The starting design was a 78-residue helical minibinder directed at a DUF3887 domain-containing protein from Mycobacteriaceae. All structures and binding outcomes described here are predictions, with no affinity measurements behind them.

Target sequence: MLPDQVALATLDEIVRGDYPAAAADFNPTMQSLLPTQALQQSWDLYQQVFGAYQSHGVPENIQRGDVTVVNVPLQMTRRPGQFRLSVQPDGTVASLTFLKEGVPVP

Starting design: DEEEEKLMKIYAEMKEIVEEFKDADEEKEEELREKLLNLKFEFSEAFEKILEENPEKRAEELKAFKAYLEMFLKMFEQ

Predicted starting complex, target first:
């Protein structure tokens, strides 16, 4: 599965509230560091601050060594945001963040 | 017991920070991010002391909350 397809599928699962499905492709380190409870709490918080999720824009892929960083613009009811996912060559997820608009890729 | 009181204060302050973020402009966001960073350090210190006294007590709950704080801090990264 291409990195942007991984990111959009993960976002869809989060939006539907299926956090176990969203975490299914996390690499082992990611699964240990980000329990599904924390993922759910973070998404709930994000929506408290940014407003309810409405839609997403076109994913952008940024290559950082072997990792592909996927940045997905988010349309929220209060202020825009970004969903950011890092995908390893084996198709597993190495990082996941909900961000305000304008945060640069490191 | 003492560390439990610290956690309850951290949770309460966290809720106040969340409410302030809802209407924050850029300058206020920076201020709130600094408060959140300090809160994360306070949480980590209390968490370490709890684990030293009772390694199995609330470990998974506290790890999840630490991860949540780290994600919150990243939301407003500059």
């Amino acid at each position: 599965m291409l990195p942007d397809q991984v990111a959009l599928a993960t976002l869809d699962e989060i939006v539907r509230g299926d956090y176990p499905a969203a975490a299914a492709d996390f690499n082992p380190t990611m699964q240990s560091l980000l329990p599904t409870q924390a993922l759910q709490q973070s998404w709930d918080l994000y929506q408290q601050v940014f407003g309810a999720y409405q839609s997403h824009g076109v994913p952008e892929n940024i290559q950082r060594g072997d990792v592909t960083v996927v940045n997905v613009p988010l349309q929220m009811t209060r202020r825009p945001g970004q969903f950011r996912l890092s995908v390893q060559p084996d198709g597993t997820v190495a990082s996941l963040t909900f961000l305000k608009e304008g945060v640069p890729v490191p | 017991d003492e560390e439990e009181e610290k956690l309850m204060k951290i949770y309460a302050e966290m809720k106040e920070i969340v409410e302030e973020f809802k209407d924050a402009d850029e300058e206020k966001e920076e201020e709130l991010r600094e408060k959140l960073l300090n809160l994360k350090f306070e949480f980590s210190e209390a968490f370490e002391k709890i684990l030293e006294e009772n390694p199995e007590k609330r470990a998974e709950e506290l790890k999840a909350f630490k991860a949540y704080l780290e994600m919150f801090l990243k939301m407003f990264e500059q």

The binder's third helix lay across a helix and a strand of the target. Its A64 touched target Q37, Y68 rested on Q41, S42 and L45, and M71 reached L34, S42, L96 and F98. Further along, binder F72 met target L45, K74 met T97, and F76 met F50 and K100. Binder M75 packed against target S42, L45, Y46 and F98 and made a backbone hydrogen bond with K100.

From the first helix, V18, F21 and K22 contacted target L45, V49 and Q48, respectively. On the second, E29 formed salt bridges with target R79 and K100.

## Candidate 1: positions 21 and 22

F21→M + K22→E was predicted to weaken binding severely. Binder F21 had covered target V49, and K22 had lain against Q48. The replacements removed an aromatic ring and reversed a charge, but the complex could not be modelled reliably, so no contacts explained the loss. The starting design was kept.

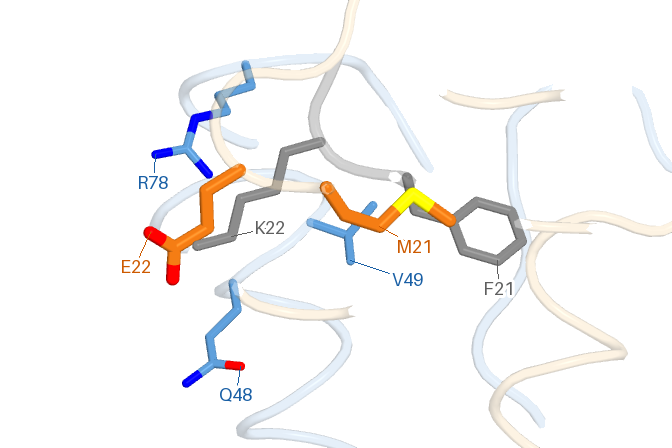
F21→M and K22→E near target Q48, V49 and R78, with old side chains in gray, new ones in orange and target residues in blue. Dashes in these pictures mark polar contacts in a single prediction; the text follows the consensus of the predictions, so the two can differ.

## Candidate 2: positions 64 and 74

A64→R + K74→M was expected to reduce affinity. Methionine preserved the contact with target T97, but arginine only grazed Q37, where alanine had packed. Although binder F21 and K22 gained contacts around target R78 and R79, Y68 left target S42, and M71 left L34 and F98. The long, charged arginine may have unsettled the third helix. Neither replacement was retained.

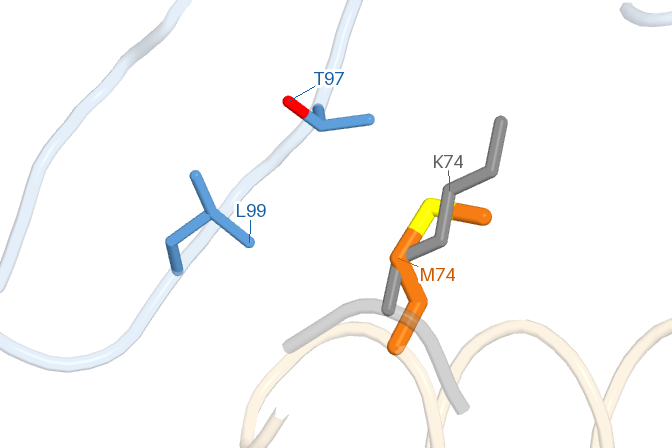
K74→M beside target T97 and L99.

## Candidate 3: positions 22 and 74

K22→P + K74→R was predicted to be very harmful, and was discarded. Arginine still packed on target T97, while proline exchanged the contact with Q48 for packing and a backbone hydrogen bond with R78. These contacts hardly explained so large a loss. Proline lacks the amide hydrogen that helical backbones use, so strain in the first helix was a possible cause.

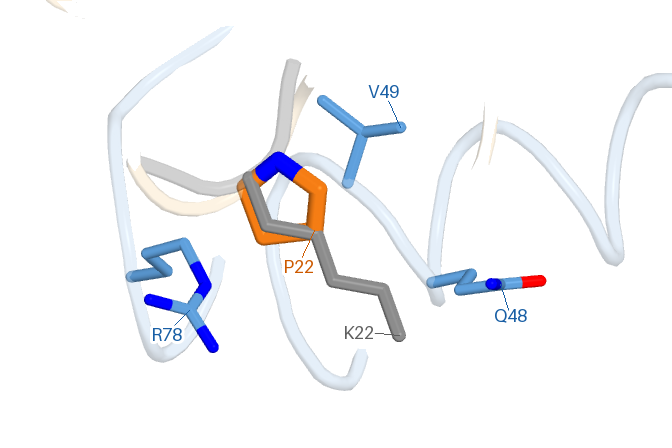
K22→P with target Q48, V49 and R78.

## Candidate 4: positions 74 and 76

The pair K74→N + F76→V was predicted to weaken binding. Asparagine stayed against target T97, but valine lost the phenylalanine's contact with F50 and scarcely reached K100. The backbone hydrogen bond from binder M75 to target K100 also disappeared. A large ring at 76 probably helped seat this end of the helix, and the starting design remained in place.

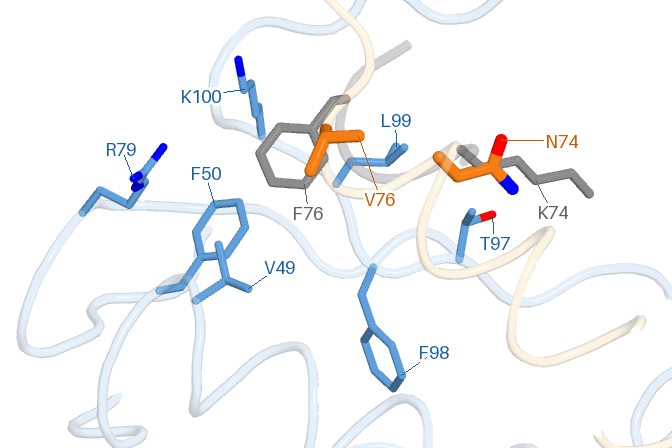
K74→N and F76→V among target residues including F50, T97 and K100.

## Candidate 5: positions 56 and 64

E56→G + A64→V was expected to enhance affinity. Binder position 56, in a loop, made no lasting target contact before or after. At 64, alanine had touched only target Q37, whereas valine also reached P35 and A38. A compact, branched hydrophobic side chain plausibly filled this patch better, although an indirect effect of the glycine could not be excluded. This candidate became the best design so far.

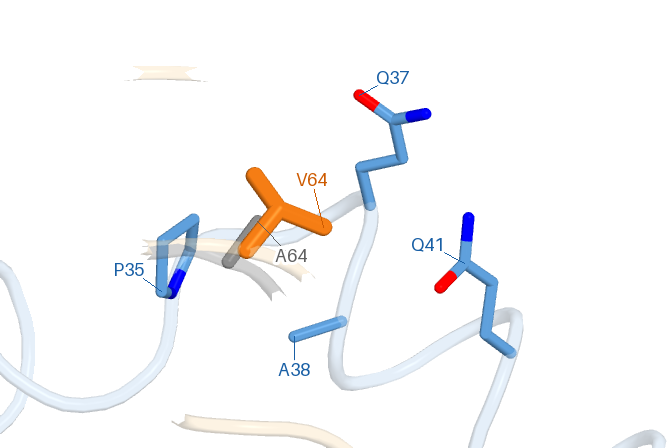
A64→V against target P35, Q37, A38 and Q41.

## Candidate 6: positions 64 and 77

With V64→H + E77→F, binding was predicted to weaken sharply. Histidine hydrogen-bonded to target Q37 and kept P35 but lost A38, and binder M75 came away from target S42. Phenylalanine only brushed target V103, where glutamate had brushed K100 and V103. A polar ring may have fitted position 64 less well than valine, though either replacement could have been responsible. Both were dropped.

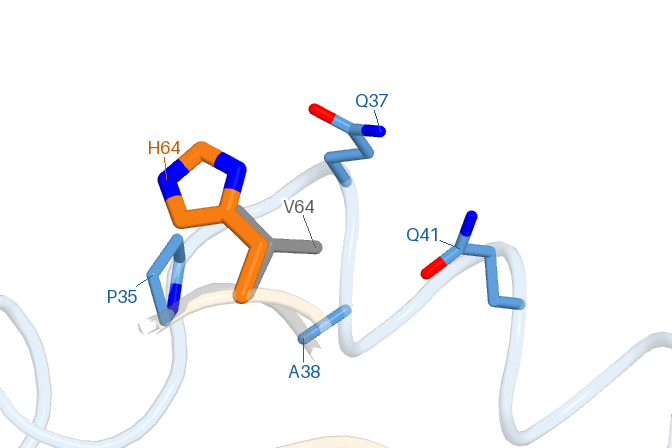
V64→H beside target P35, Q37, A38 and Q41.

## Candidate 7: positions 21 and 68

F21→M + Y68→V was predicted to strengthen binding. Methionine maintained the packing on target V49. Tyrosine had spanned target Q41, S42 and L45, whereas valine sat on A38 and Q41. Binder V18 gained target Q48, while M75 lost S42. The smaller side chains may have let the helices settle more comfortably, but their contributions were not separated.

Both replacements joined G56 and V64 in the best design so far. The presence of M21 here also cast suspicion on K22→E in candidate 1.

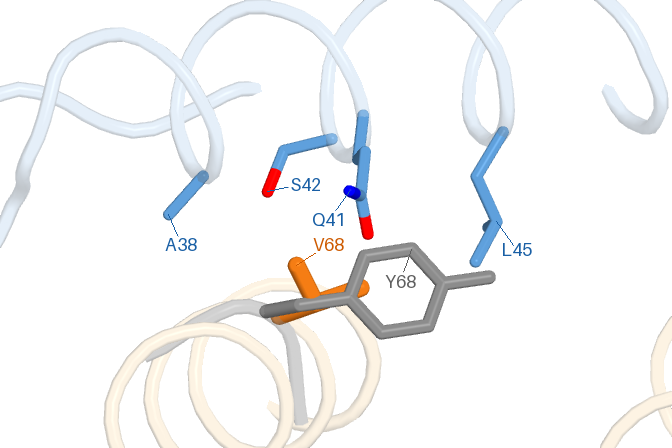
Y68→V with target A38, Q41, S42 and L45.

## Candidate 8: positions 18 and 72

V18→I + F72→G was expected to reduce affinity greatly. Glycine abolished the packing of binder F72 on target L45. Isoleucine kept L45 but lost Q48, as binder K22 also lost Q48. Removing the ring probably left a hydrophobic gap, and glycine tends to destabilize helices. The pair was not adopted.

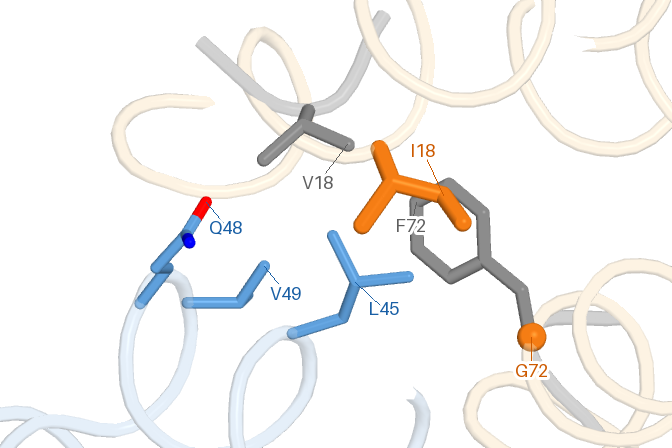
V18→I and F72→G around target L45, Q48 and V49.

## Candidate 9: positions 22 and 71

K22→V + M71→Q was predicted to be harmless but brought no gain. In the best design so far, binder K22 packed on target Q48 and R78 and made a backbone hydrogen bond to R78. Valine kept only the R78 packing, and binder D23 lost its salt bridge to that arginine. Glutamine retained target L34 and S42, trading packing on L96 and F98 for a hydrogen bond to the L96 backbone, which may have compensated. Neither replacement was kept.

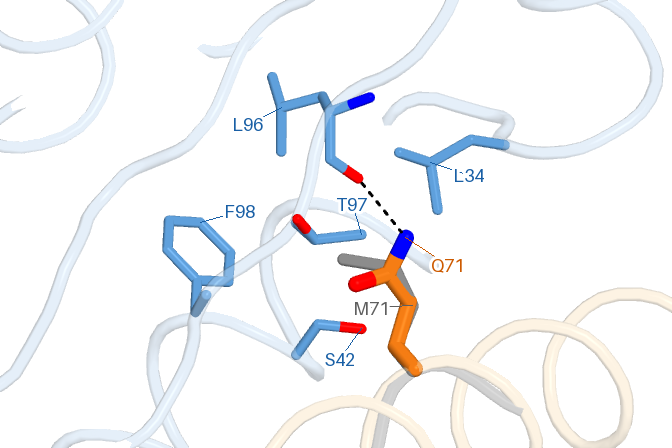
M71→Q among target L34, S42, L96, T97 and F98.

## Candidate 10: positions 14 and 22

M14→V + K22→V left predicted affinity about the same, and the design stood. Binder position 14 lost a marginal contact with target L45. Valine at 22 again packed only on target R78, and the salt bridge from binder D23 was absent. These contacts therefore appeared dispensable.

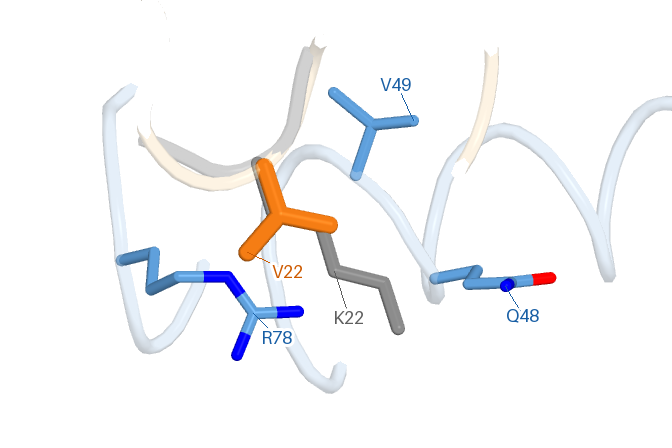
K22→V near target Q48, V49 and R78.

## Candidate 11: positions 22 and 77

For K22→V + E77→Q, little change in affinity was expected. The same contacts were lost around binder position 22. Glutamine packed on target L99 and V103, more closely than glutamate had approached K100 and V103. Extra contact at the binder's tail thus gave no net advantage, and the pair was set aside.

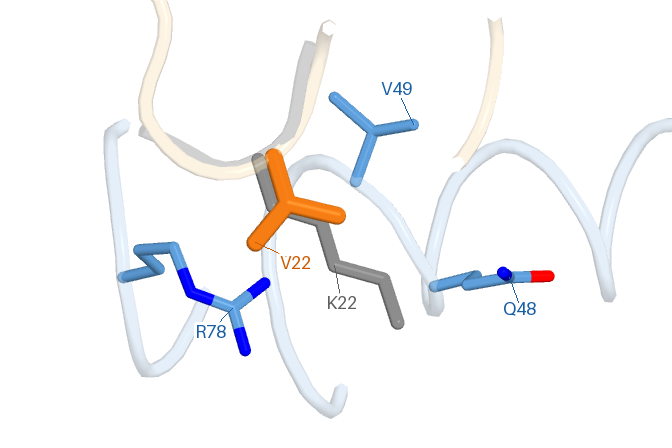
K22→V alongside target Q48, V49 and R78.

## Candidate 12: positions 67 and 71

A67→G + M71→Q was predicted to be harmless, without displacing the best design so far. Alanine had only skimmed target L33, L34 and A38; glycine did likewise and also approached S42. Glutamine again exchanged hydrophobic packing for a hydrogen bond to the backbone of target L96, suggesting that this strand could accept a polar partner.

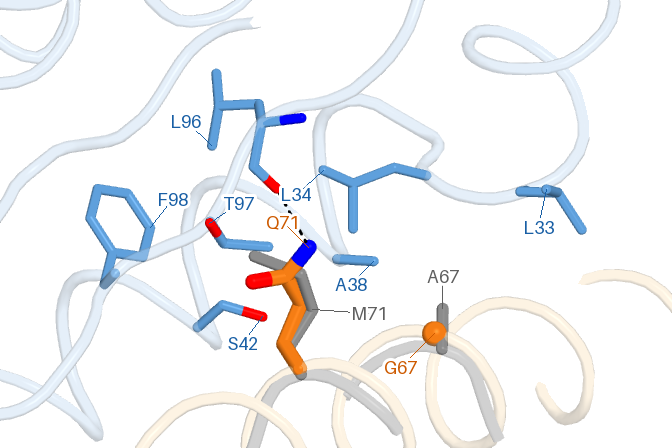
A67→G and M71→Q with target residues including L33, L34, S42 and L96.

## Candidate 13: positions 22 and 77

K22→R + E77→M was expected to leave affinity essentially unchanged. Arginine retained the contacts with target R78 and hydrogen-bonded to the Q48 backbone in place of packing there. Methionine packed on target V103, and binder M71 gained T97. These additions may have been too exposed to matter, and neither replacement was adopted.

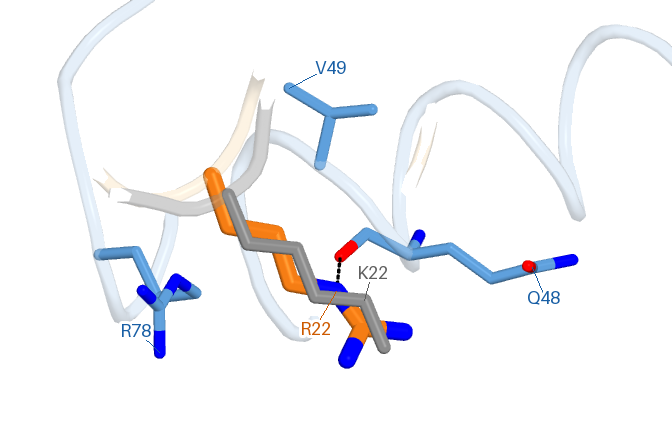
K22→R beside target Q48, V49 and R78.

## Candidate 14: positions 71 and 77

Combining M71→Q + E77→Q had no appreciable effect on predicted binding. Each glutamine behaved as before, with binder Q71 hydrogen-bonding to the backbone of target L96 and Q77 packing on L99 and V103. Even with the lysine at 22 intact, they offered no benefit and were not kept.

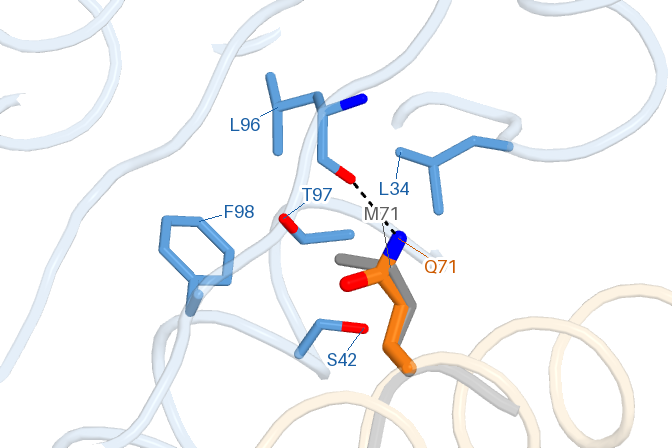
M71→Q near target L34, S42, L96, T97 and F98.

## Candidate 15: positions 64 and 71

V64→I + M71→W was predicted to be neutral, so the design stayed as it was. Isoleucine covered target Q37 and A38, just as valine did in the best design so far, consistent with a preference for branched hydrophobic residues. Tryptophan gave up packing on target S42, L96 and F98, but kept L34, reached M30 and hydrogen-bonded to the L96 backbone. Position 71 apparently accommodated quite different shapes.

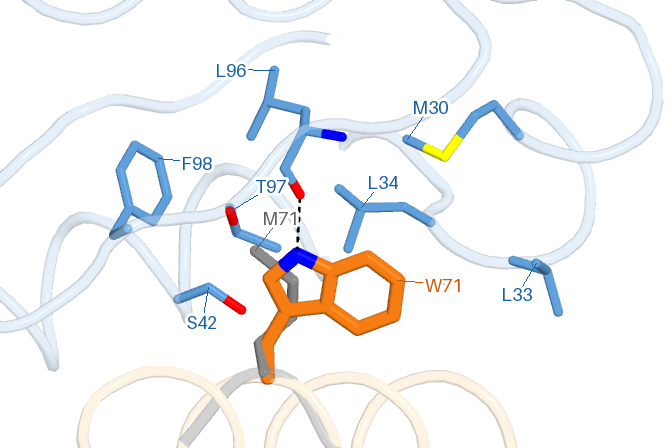
M71→W among target residues including M30, L34, L96 and F98.

## Candidate 16: positions 67 and 74

A67→G + K74→N was expected neither to enhance nor to reduce affinity, and was not retained. Glycine again grazed the target around L33 and A38. Asparagine, like the lysine in this design, lay only loosely against target T97, F98 and L99, while binder E77 gained packing on V103. Tolerance of asparagine here pointed to F76→V as the likelier cause of the loss in candidate 4.

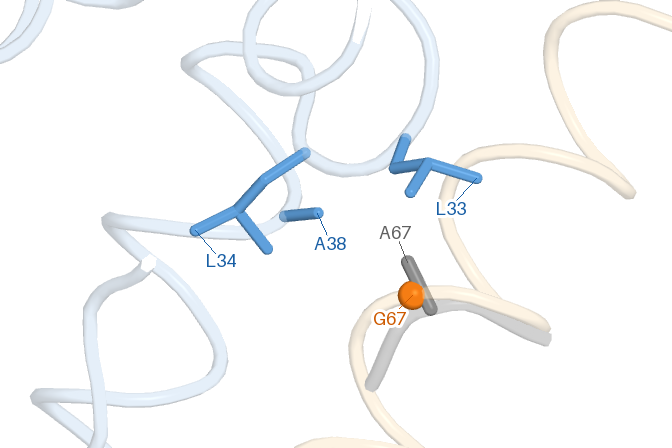
A67→G next to target L33, L34 and A38.

## Candidate 17: positions 77 and 78

E77→R + Q78→H was predicted to be very harmful. Binder E77 had made only light contact with target K100 and V103, and binder Q78 with K100 and P104. No reliable binding arrangement emerged after the replacements. Positive charge near target K100 might have been repulsive, but there were no dependable contacts to confirm this. The original tail was kept.

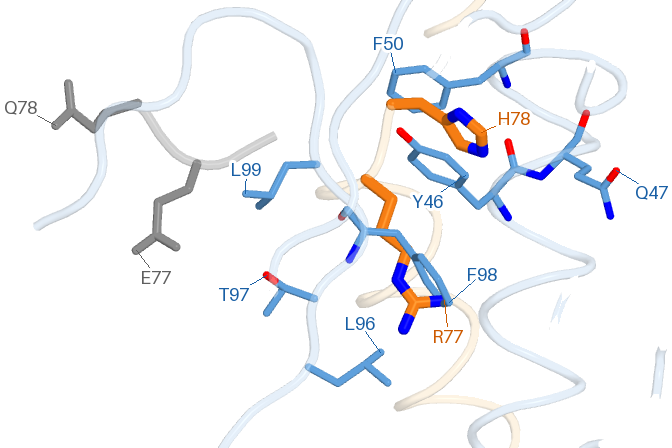
E77→R and Q78→H, with the variant laid onto the earlier design's pose, shown with target residues including Y46, F50, F98 and L99.

## Candidate 18: positions 22 and 74

K22→R + K74→R was predicted to be harmless, though not helpful enough to adopt. Binder R22 hydrogen-bonded to the backbone of target Q48 and kept its contacts with R78, despite bringing like charges close together. Binder R74 packed on target T97, where lysine had been loose. Its tolerance here suggested that proline had caused the loss in candidate 3.

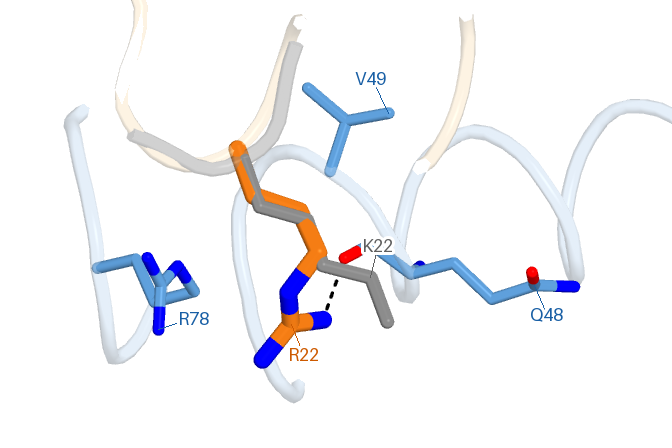
K22→R with target Q48, V49 and R78.

## Candidate 19: positions 72 and 74

F72→A + K74→I was predicted to weaken binding. Alanine lost target L45, and binder V18 lost Q48. Isoleucine packed on target T97, binder M14 and M75 gained L45 and S42, respectively, and binder Y11 hydrogen-bonded to target Q41, but these gains did not make up the difference. Since alanine favors helices, the missing ring seemed a likely cause both here and in candidate 8. The pair was rejected.

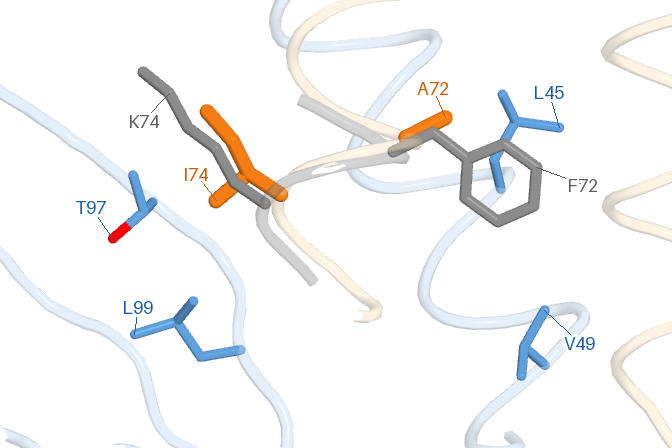
F72→A and K74→I around target L45, V49, T97 and L99.

## The resulting design

The best design overall was candidate 7, carrying F21→M + E56→G + A64→V + Y68→V. It was predicted to bind more strongly than the starting design, with a confidently modelled interface.

Final sequence: DEEEEKLMKIYAEMKEIVEEMKDADEEKEEELREKLLNLKFEFSEAFEKILEENPGKRAEELKVFKAVLEMFLKMFEQ

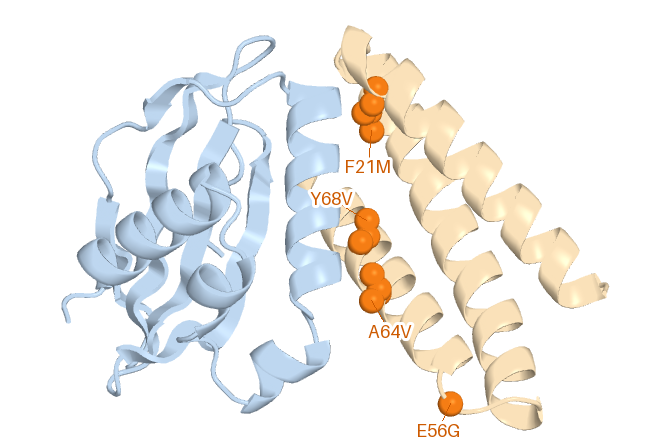
The final complex, with the target in pale blue, the binder in pale orange and side chains differing from the start as orange spheres.

The predictions favored a largely hydrophobic binder face: valine or isoleucine at 64 against target Q37 and A38, valine at 68 against A38 and Q41, and phenylalanines at 72 on L45 and at 76 on V49 and F50. Binder V18 and M21 completed the cover over target L45, Q48 and V49. Binder M75, on target Y46 and the K100 backbone, and E29, paired with R79 and K100, stayed in the interface but were never varied.

Other binder positions allowed more choice: methionine, glutamine or tryptophan at 71, lysine, arginine or valine at 22, and lysine, arginine or asparagine at 74. Because replacements came in pairs, individual blame remained an inference. With that caution, the predictions favored keeping the rings at 72 and 76, and avoiding arginine or histidine at 64, proline or glutamate at 22, and an arginine–histidine tail at 77 and 78.